# Minibinder substitutions at the surface of Clostridium thioredoxin

The target was thioredoxin from Clostridium.

Target sequence: MKVIDENNFENEAGKGLVLVDFFATWCGPCQRLTPVLEDIQGDFDGKVKFLKSDIDESRSLAKKFSVMSVPTMVVLKDGIPVDRMVGYMSPEDIKAKLQTHL

Starting binder sequence: GVDIDEIIKLVNGDHPKFGAIAEIVKDYSLEERVELYKLAKKESPQLVGAVKSAYELLEDQDEETLNYIFSQ

Modelled complex:
Amino acid sequence: MKVIDENNFENEAGKGLVLVDFFATWCGPCQRLTPVLEDIQGDFDGKVKFLKSDIDESRSLAKKFSVMSVPTMVVLKDGIPVDRMVGYMSPEDIKAKLQTHL
Amino acid sequence: GVDIDEIIKLVNGDHPKFGAIAEIVKDYSLEERVELYKLAKKESPQLVGAVKSAYELLEDQDEETLNYIFSQ
Repeated sequence: MKVIDENNFENEAGKGLVLVDFFATWCGPCQRLTPVLEDIQGDFDGKVKFLKSDIDESRSLAKKFSVMSVPTMVVLKDGIPVDRMVGYMSPEDIKAKLQTHL
Repeated sequence: GVDIDEIIKLVNGDHPKFGAIAEIVKDYSLEERVELYKLAKKESPQLVGAVKSAYELLEDQDEETLNYIFSQ
């Protein structure tokens, strides 16, 4: 999964359906979520783009989306937030949530 | 004083709530913010990370003050 920041956000996440996983390196639940997202992203190839953002390296991007806990997954449609998932979630729950936006 | 048990509860679980920590600590003195940082270092790397992220969220902190706190 590509890590983005405020400098490449518009280019990477400004079009189509995008999931951004806001994480921190000190965050244990974030470390558990990463392999879940990497496993399921292939099921959404061509449908949903999966990206990551480190809240400590990209504070302005985390603030832009009002991220106050980690992990937080923000679903964007053409750069606009349409959904949010907070905390660790199972692959089944994440997939079900993403399906509602297809 | 600093009540680290309340801060620990906000970090325990499946989504550390660094924004809630920021709400608690926004009224802390510099001395209390330093004390909390020192206590967090004794507790865990995750608590240190959450406290640092909470302090970075505060609008009234400059980078020099944050560098001072984190050097303690």

Every structure and outcome here came from computational prediction, with nothing measured in an assay.

## The binder's 13–19 segment and the face of helix 4

F18L made a much poorer predicted binder than the starting design, which served as the baseline. Binder Phe18, in helix 2, had packed against target Ile55, Val67, Met68 and Ser69 and shared a backbone hydrogen bond with Met68. The leucine design could not be placed reliably, suggesting that this patch needed a broad, flat ring.

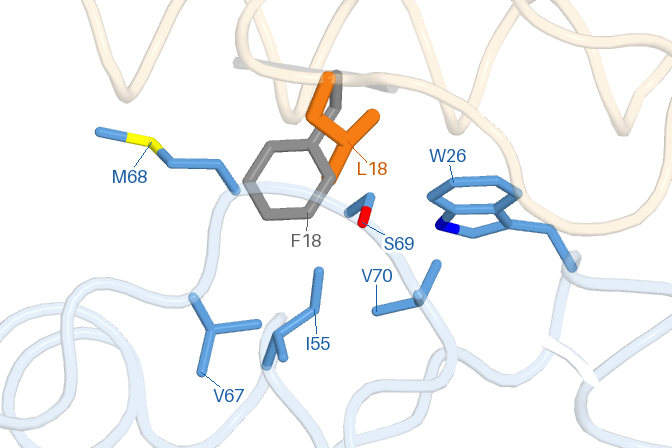
F18L is shown with the old side chain in gray, the new one in orange, and target residues including Ile55, Val67 and Met68 in blue. Each close-up shows one of several predicted models, with close polar atoms joined by dashes; the text counts only contacts that most of the models share.

G49S was predicted to destabilize the complex greatly. Binder Gly49, in helix 4, had only grazed target Trp26. There may have been no room for a side chain, though the serine design gave no dependable structure to confirm this.

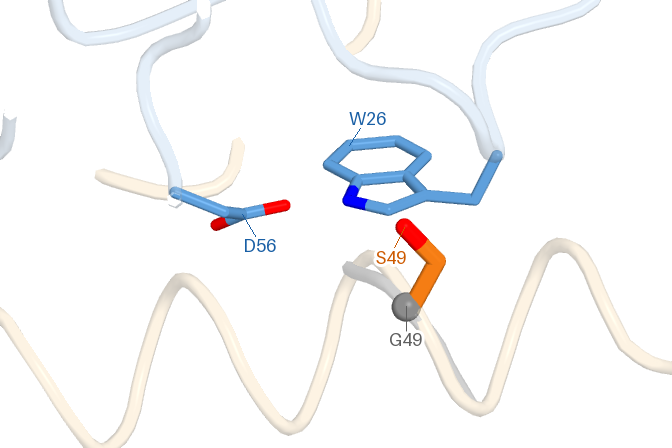
G49S is overlaid on the baseline pose beside target Trp26 and Asp56.

Combining D14M, K17R, F18W and L57F gave a far poorer predicted binder. In the baseline, binder Lys17 lay against target Ser69 next to the Phe18 patch, while binder Asp14 and Leu57 made only glancing contacts. Tryptophan may have been too bulky, but the binding mode was uncertain and no substitution could be singled out.

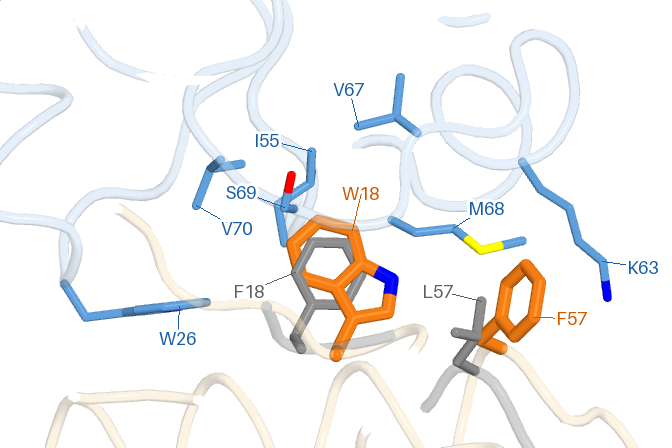
F18W and L57F appear with target Trp26, Ile55, Lys63 and Met68.

D14Y alone strongly destabilized the predicted complex. The binder's loop aspartate had skimmed target Pro29, Val70, Pro71, Gly87 and Tyr88, whereas tyrosine brushed only Pro29. Farther away, binder Ser53 switched its hydrogen bond from target Asp56 to Arg59, and binder Glu56 lost its salt bridge to that arginine. The larger residue may have shifted the whole binder.

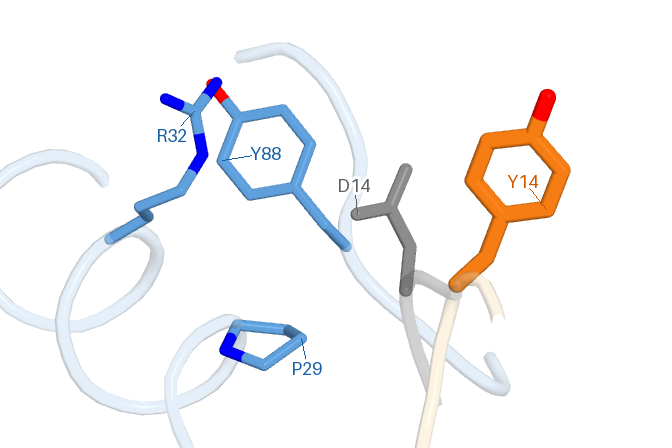
D14Y is shown near target Pro29, Arg32 and Tyr88.

With A50M, the design was a much poorer predicted binder. Methionine rested on target Trp26 as alanine had, and binder Pro16 gained packing against target Val70. However, binder His15 left target Ser69, and binder Gln46 and Ser53 lost their hydrogen bonds to target Gly28 and Asp56. The longer side chain probably propped helix 4 away from the surface.

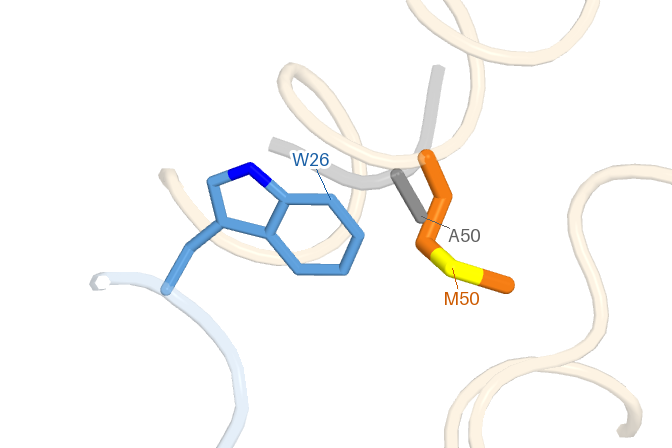
A50M is shown beside target Trp26.

H15F, F18S, G49W and A50L together were predicted to destabilize the complex severely. They removed the binder's Phe18 ring, enlarged both small residues facing target Trp26, and replaced a histidine that had lain against target Ser69, Val86 and Gly87. No reliable arrangement emerged, and either lost packing or crowding could have contributed.

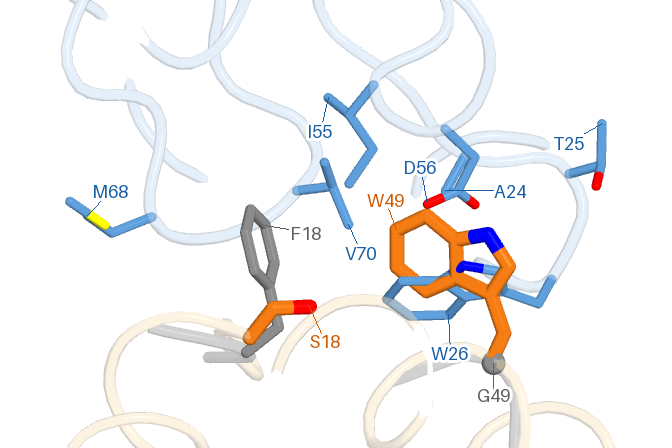
F18S and G49W are overlaid on the baseline pose near target Trp26, Ile55, Asp56 and Met68.

The design with H15Y, P16W, G19L and S53L was a far poorer predicted binder. Binder Pro16 and Gly19 had formed backbone hydrogen bonds with target Val70 and Met68, and binder Ser53 had bonded to target Asp56. Backbone pairing requires a close approach, which the added bulk may have prevented, but the new contacts could not be established.

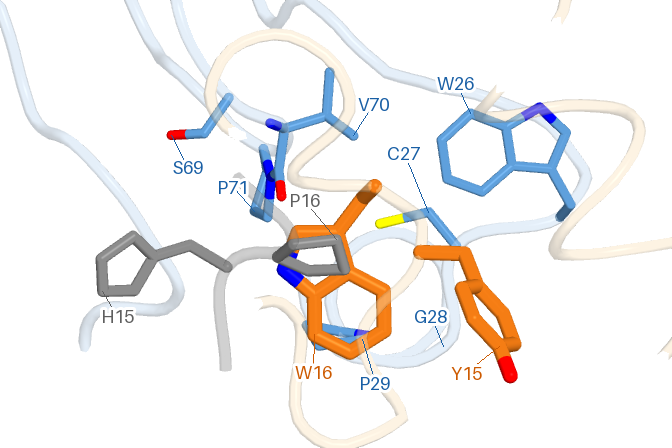
P16W and H15Y appear with target Trp26, Pro29, Ser69 and Val70.

## Polar edges and the surroundings of target Trp26

K17N, Q46E, S53H and E59Y left predicted binding essentially unchanged and were not kept. Binder Asn17 still met target Ser69. Binder Glu46 stayed on target Trp26 but lost the hydrogen bond to the Gly28 backbone, and binder Tyr59 made no lasting contact. Binder His53 retained the bond to target Asp56 and added packing on Ile55, while binder Pro16 reached target Cys27 and binder Asp60 paired with target Lys63. Gains and losses may have cancelled.

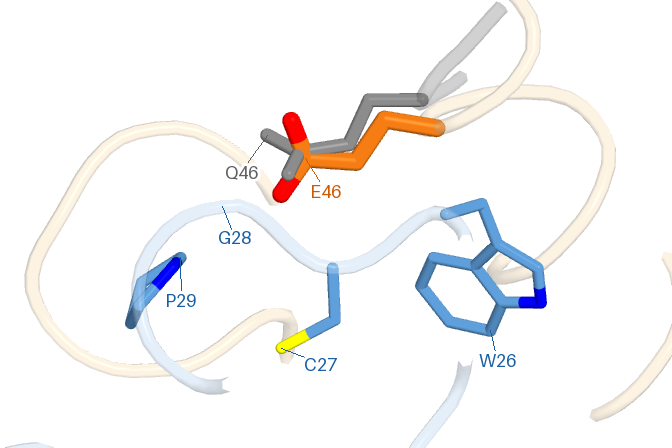
Q46E is shown with target Trp26, Cys27, Gly28 and Pro29.

H15L, K17N, Q46E and Q61D produced a poorer predicted binder. Binder Leu15 kept target Ser69 and Val86 but exchanged Gly87 for Val70. Binder Asn17 preserved its contact, and Asp61 stayed off the interface. Glu46 again lacked the bond to target Gly28, perhaps this time without compensation, although its effect was not isolated.

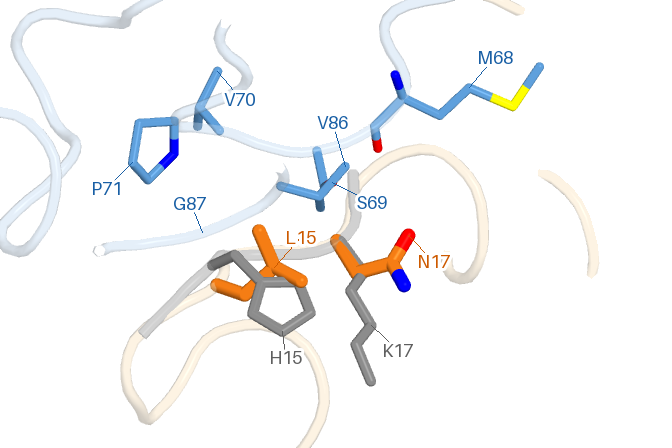
H15L and K17N appear near target Ser69, Val70, Val86 and Gly87.

Pairing Q46R with A50D greatly destabilized the modelled complex. Both original residues had packed against target Trp26, and the new design had no trustworthy placement. Burying an aspartate against an indole ring would be costly, and arginine may also have disrupted the bond to target Gly28.

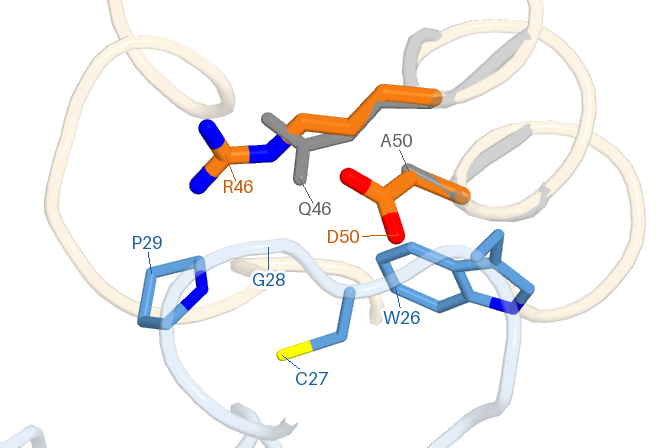
Q46R and A50D are overlaid on the baseline pose beside target Trp26 through Pro29.

K17M, A50G, S53A and E59P were predicted to destabilize the complex. Binder Met17 and Gly50 only brushed target Ser69 and Trp26, where their predecessors had packed, and binder Pro59 made no stable contact. The hydrogen bonds from binder positions 46 and 53 disappeared, although binder Glu56 gained a backbone hydrogen bond to target Lys63. Together with A50M, this suggested that alanine was about the size position 50 needed.

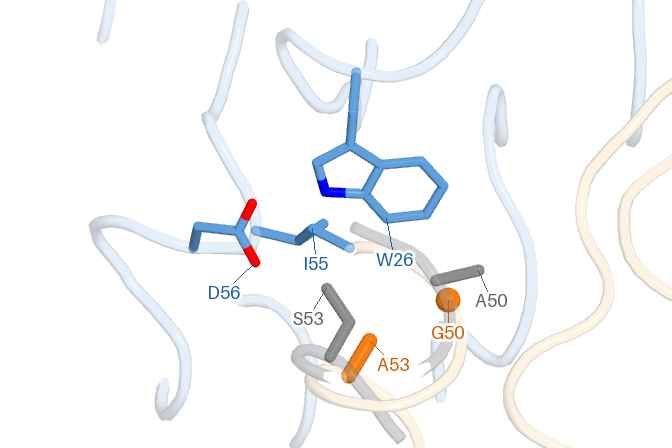
S53A and A50G are shown with target Trp26, Ile55 and Asp56.

G13K yielded a much poorer predicted binder. The binder's loop glycine had lightly touched target Pro29. Lysine found no consistent partner, and binder His15 lost its packing on target Ser69. These small changes hardly explained so large an effect, but glycine may have permitted a loop shape that lysine disfavored.

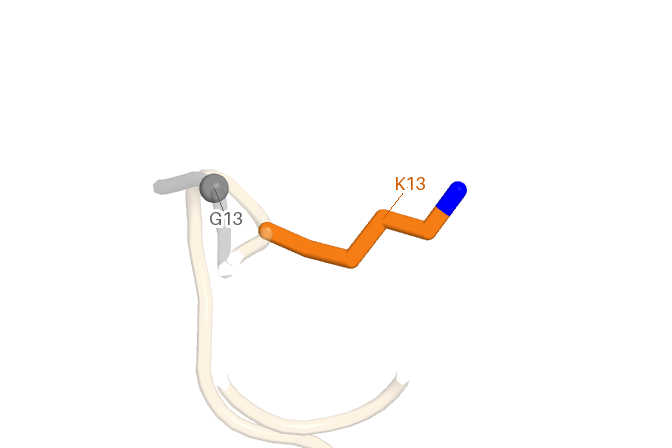
G13K is shown with no target residue close enough to draw.

K17N with E56R gave a better predicted binder and became the baseline. Binder Asn17 lay against target Ser69 as lysine had. In helix 4, binder Glu56 had formed a salt bridge with target Arg59, whereas Arg56 formed one with target Asp56 and still packed against Arg59 despite their like charges. The new pairing was a plausible cause, but neither substitution was tested alone.

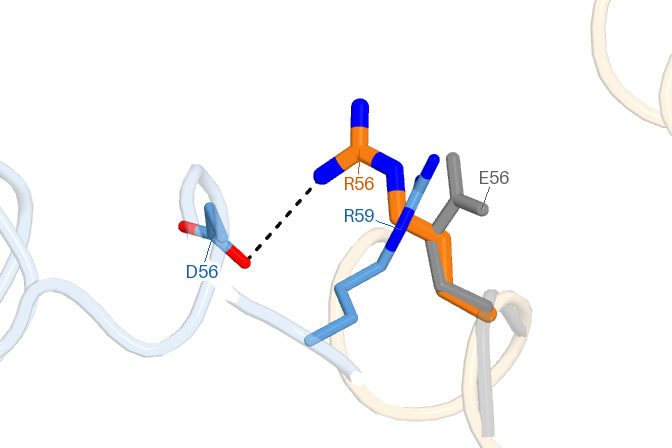
E56R appears with target Asp56 and Arg59.

## Around target Ile55 and the Val67–Val70 loop

Adding P16R and F18V to this baseline was predicted to destabilize the complex sharply. Binder Arg16 kept proline's contacts. Binder Val18 held its backbone bond to target Met68 but packed only on Trp26, giving up Ile55, Val67, Met68 and Ser69. Binder Asn17 and Gln46 also lost their contacts. Valine was probably too small for the patch, consistent with F18L.

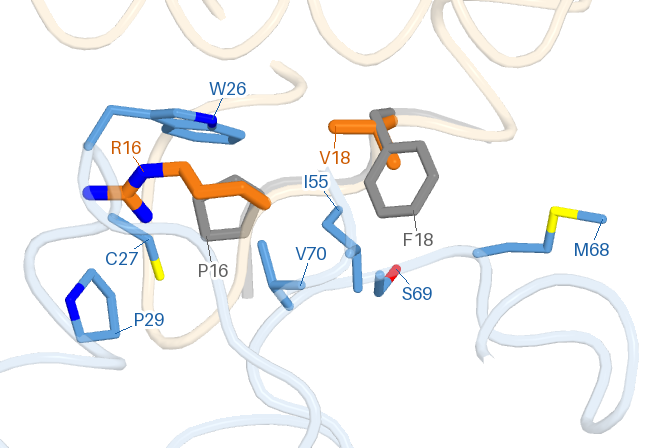
F18V and P16R are shown with target Trp26, Pro29, Ile55, Met68 and Val70.

F18Y was predicted to stabilize the complex and was carried forward. Tyrosine preserved most of the ring's packing and the backbone bond to target Met68, while adding packing on Val70 and a hydrogen bond to the Val67 backbone. Binder Ser53 settled against target Trp26, and binder His15 left target Ser69. The hydroxyl likely helped by adding a polar contact without sacrificing the ring's fit.

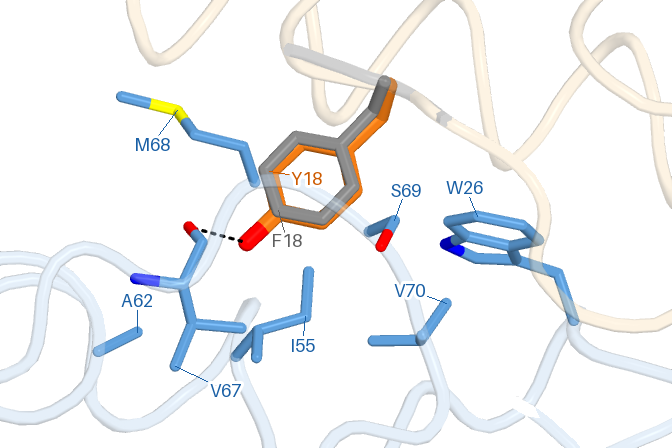
F18Y appears among target Trp26, Ile55, Val67, Met68 and Val70.

H15V, P16I, Y18F and N67D made a better predicted binder than the tyrosine baseline, and all were kept. Binder Ile16 packed against target Trp26, Cys27 and Pro29 and retained the backbone bond to Val70. Binder Val15 kept target Gly87 but not Val86, binder Phe18 gave up the hydroxyl bond, and binder Asp67 had no lasting partner. Binder Asn17 lost its packing on target Ser69, and binder Gln46 and Gly49 lost interactions with target Trp26. Isoleucine's hydrophobic fit may have outweighed these losses, but the contacts did not clearly account for the gain.

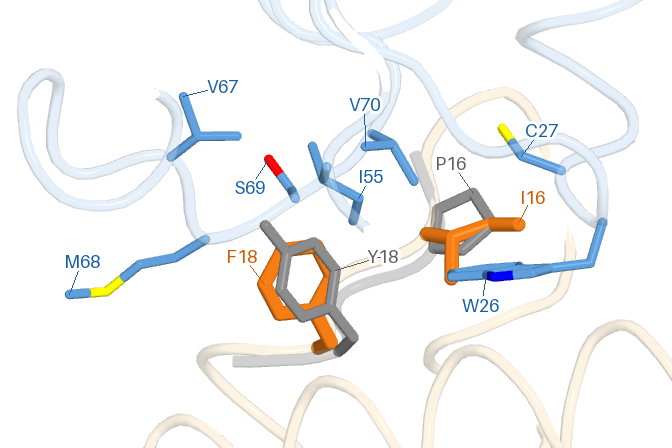
Y18F and P16I are shown with target Trp26, Cys27, Ile55, Met68 and Val70.

S53T made no appreciable difference to predicted binding, so serine stayed. In this baseline, binder Ser53 only skirted target Trp26, Ile55 and Asp56. Threonine did the same, its extra methyl group apparently finding nothing useful to cover.

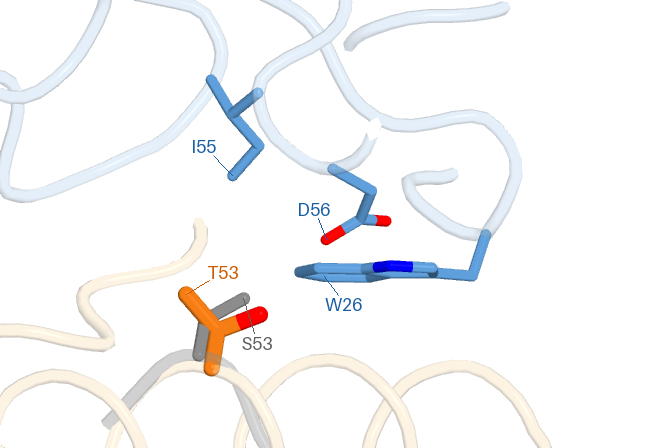
S53T appears near target Trp26, Ile55 and Asp56.

## The interface as a whole

The best design carried H15V, P16I, K17N, E56R and N67D, and was a far better predicted binder than the starting design.

Final binder sequence: GVDIDEIIKLVNGDVINFGAIAEIVKDYSLEERVELYKLAKKESPQLVGAVKSAYRLLEDQDEETLDYIFSQ

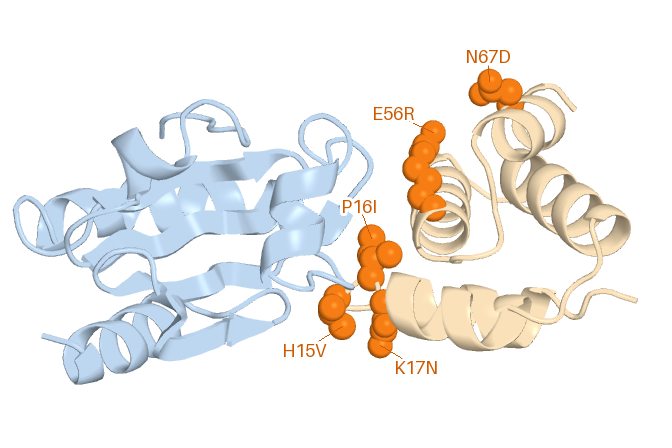
The final complex is shown with the target in pale blue, the binder in pale orange, and side chains that differ from the start as orange spheres.

The predictions favored a binder that paired its backbone with the target's loops, through binder Ile16 to target Val70 and binder Phe18 and Gly19 to target Met68. Position 18 did best with phenylalanine or tyrosine, and tyrosine was ahead in the only direct comparison. Position 16 suited a nonpolar residue, proline or isoleucine, against target Trp26 and Pro29. Helix 4 was best served by small Gly49 and Ala50 facing target Trp26, with binder Gln46 bonding to the target's Gly28 backbone.

At the edges, the predictions favored keeping binder Asp14, which in the final model formed a salt bridge with target Arg32 and a backbone bond with Tyr88. Binder Arg56 still lay against target Arg59, though its bridge to target Asp56 was no longer evident, and binder Glu63 supplied Arg59 with an opposite charge.

Single substitutions argued against leucine at binder position 18, larger residues at 49 or 50, lysine at 13 and tyrosine at 14. Designs with tryptophan, serine or valine at 18, or aspartate at 50, were also much poorer predicted binders, although each carried other substitutions that could have shared the blame.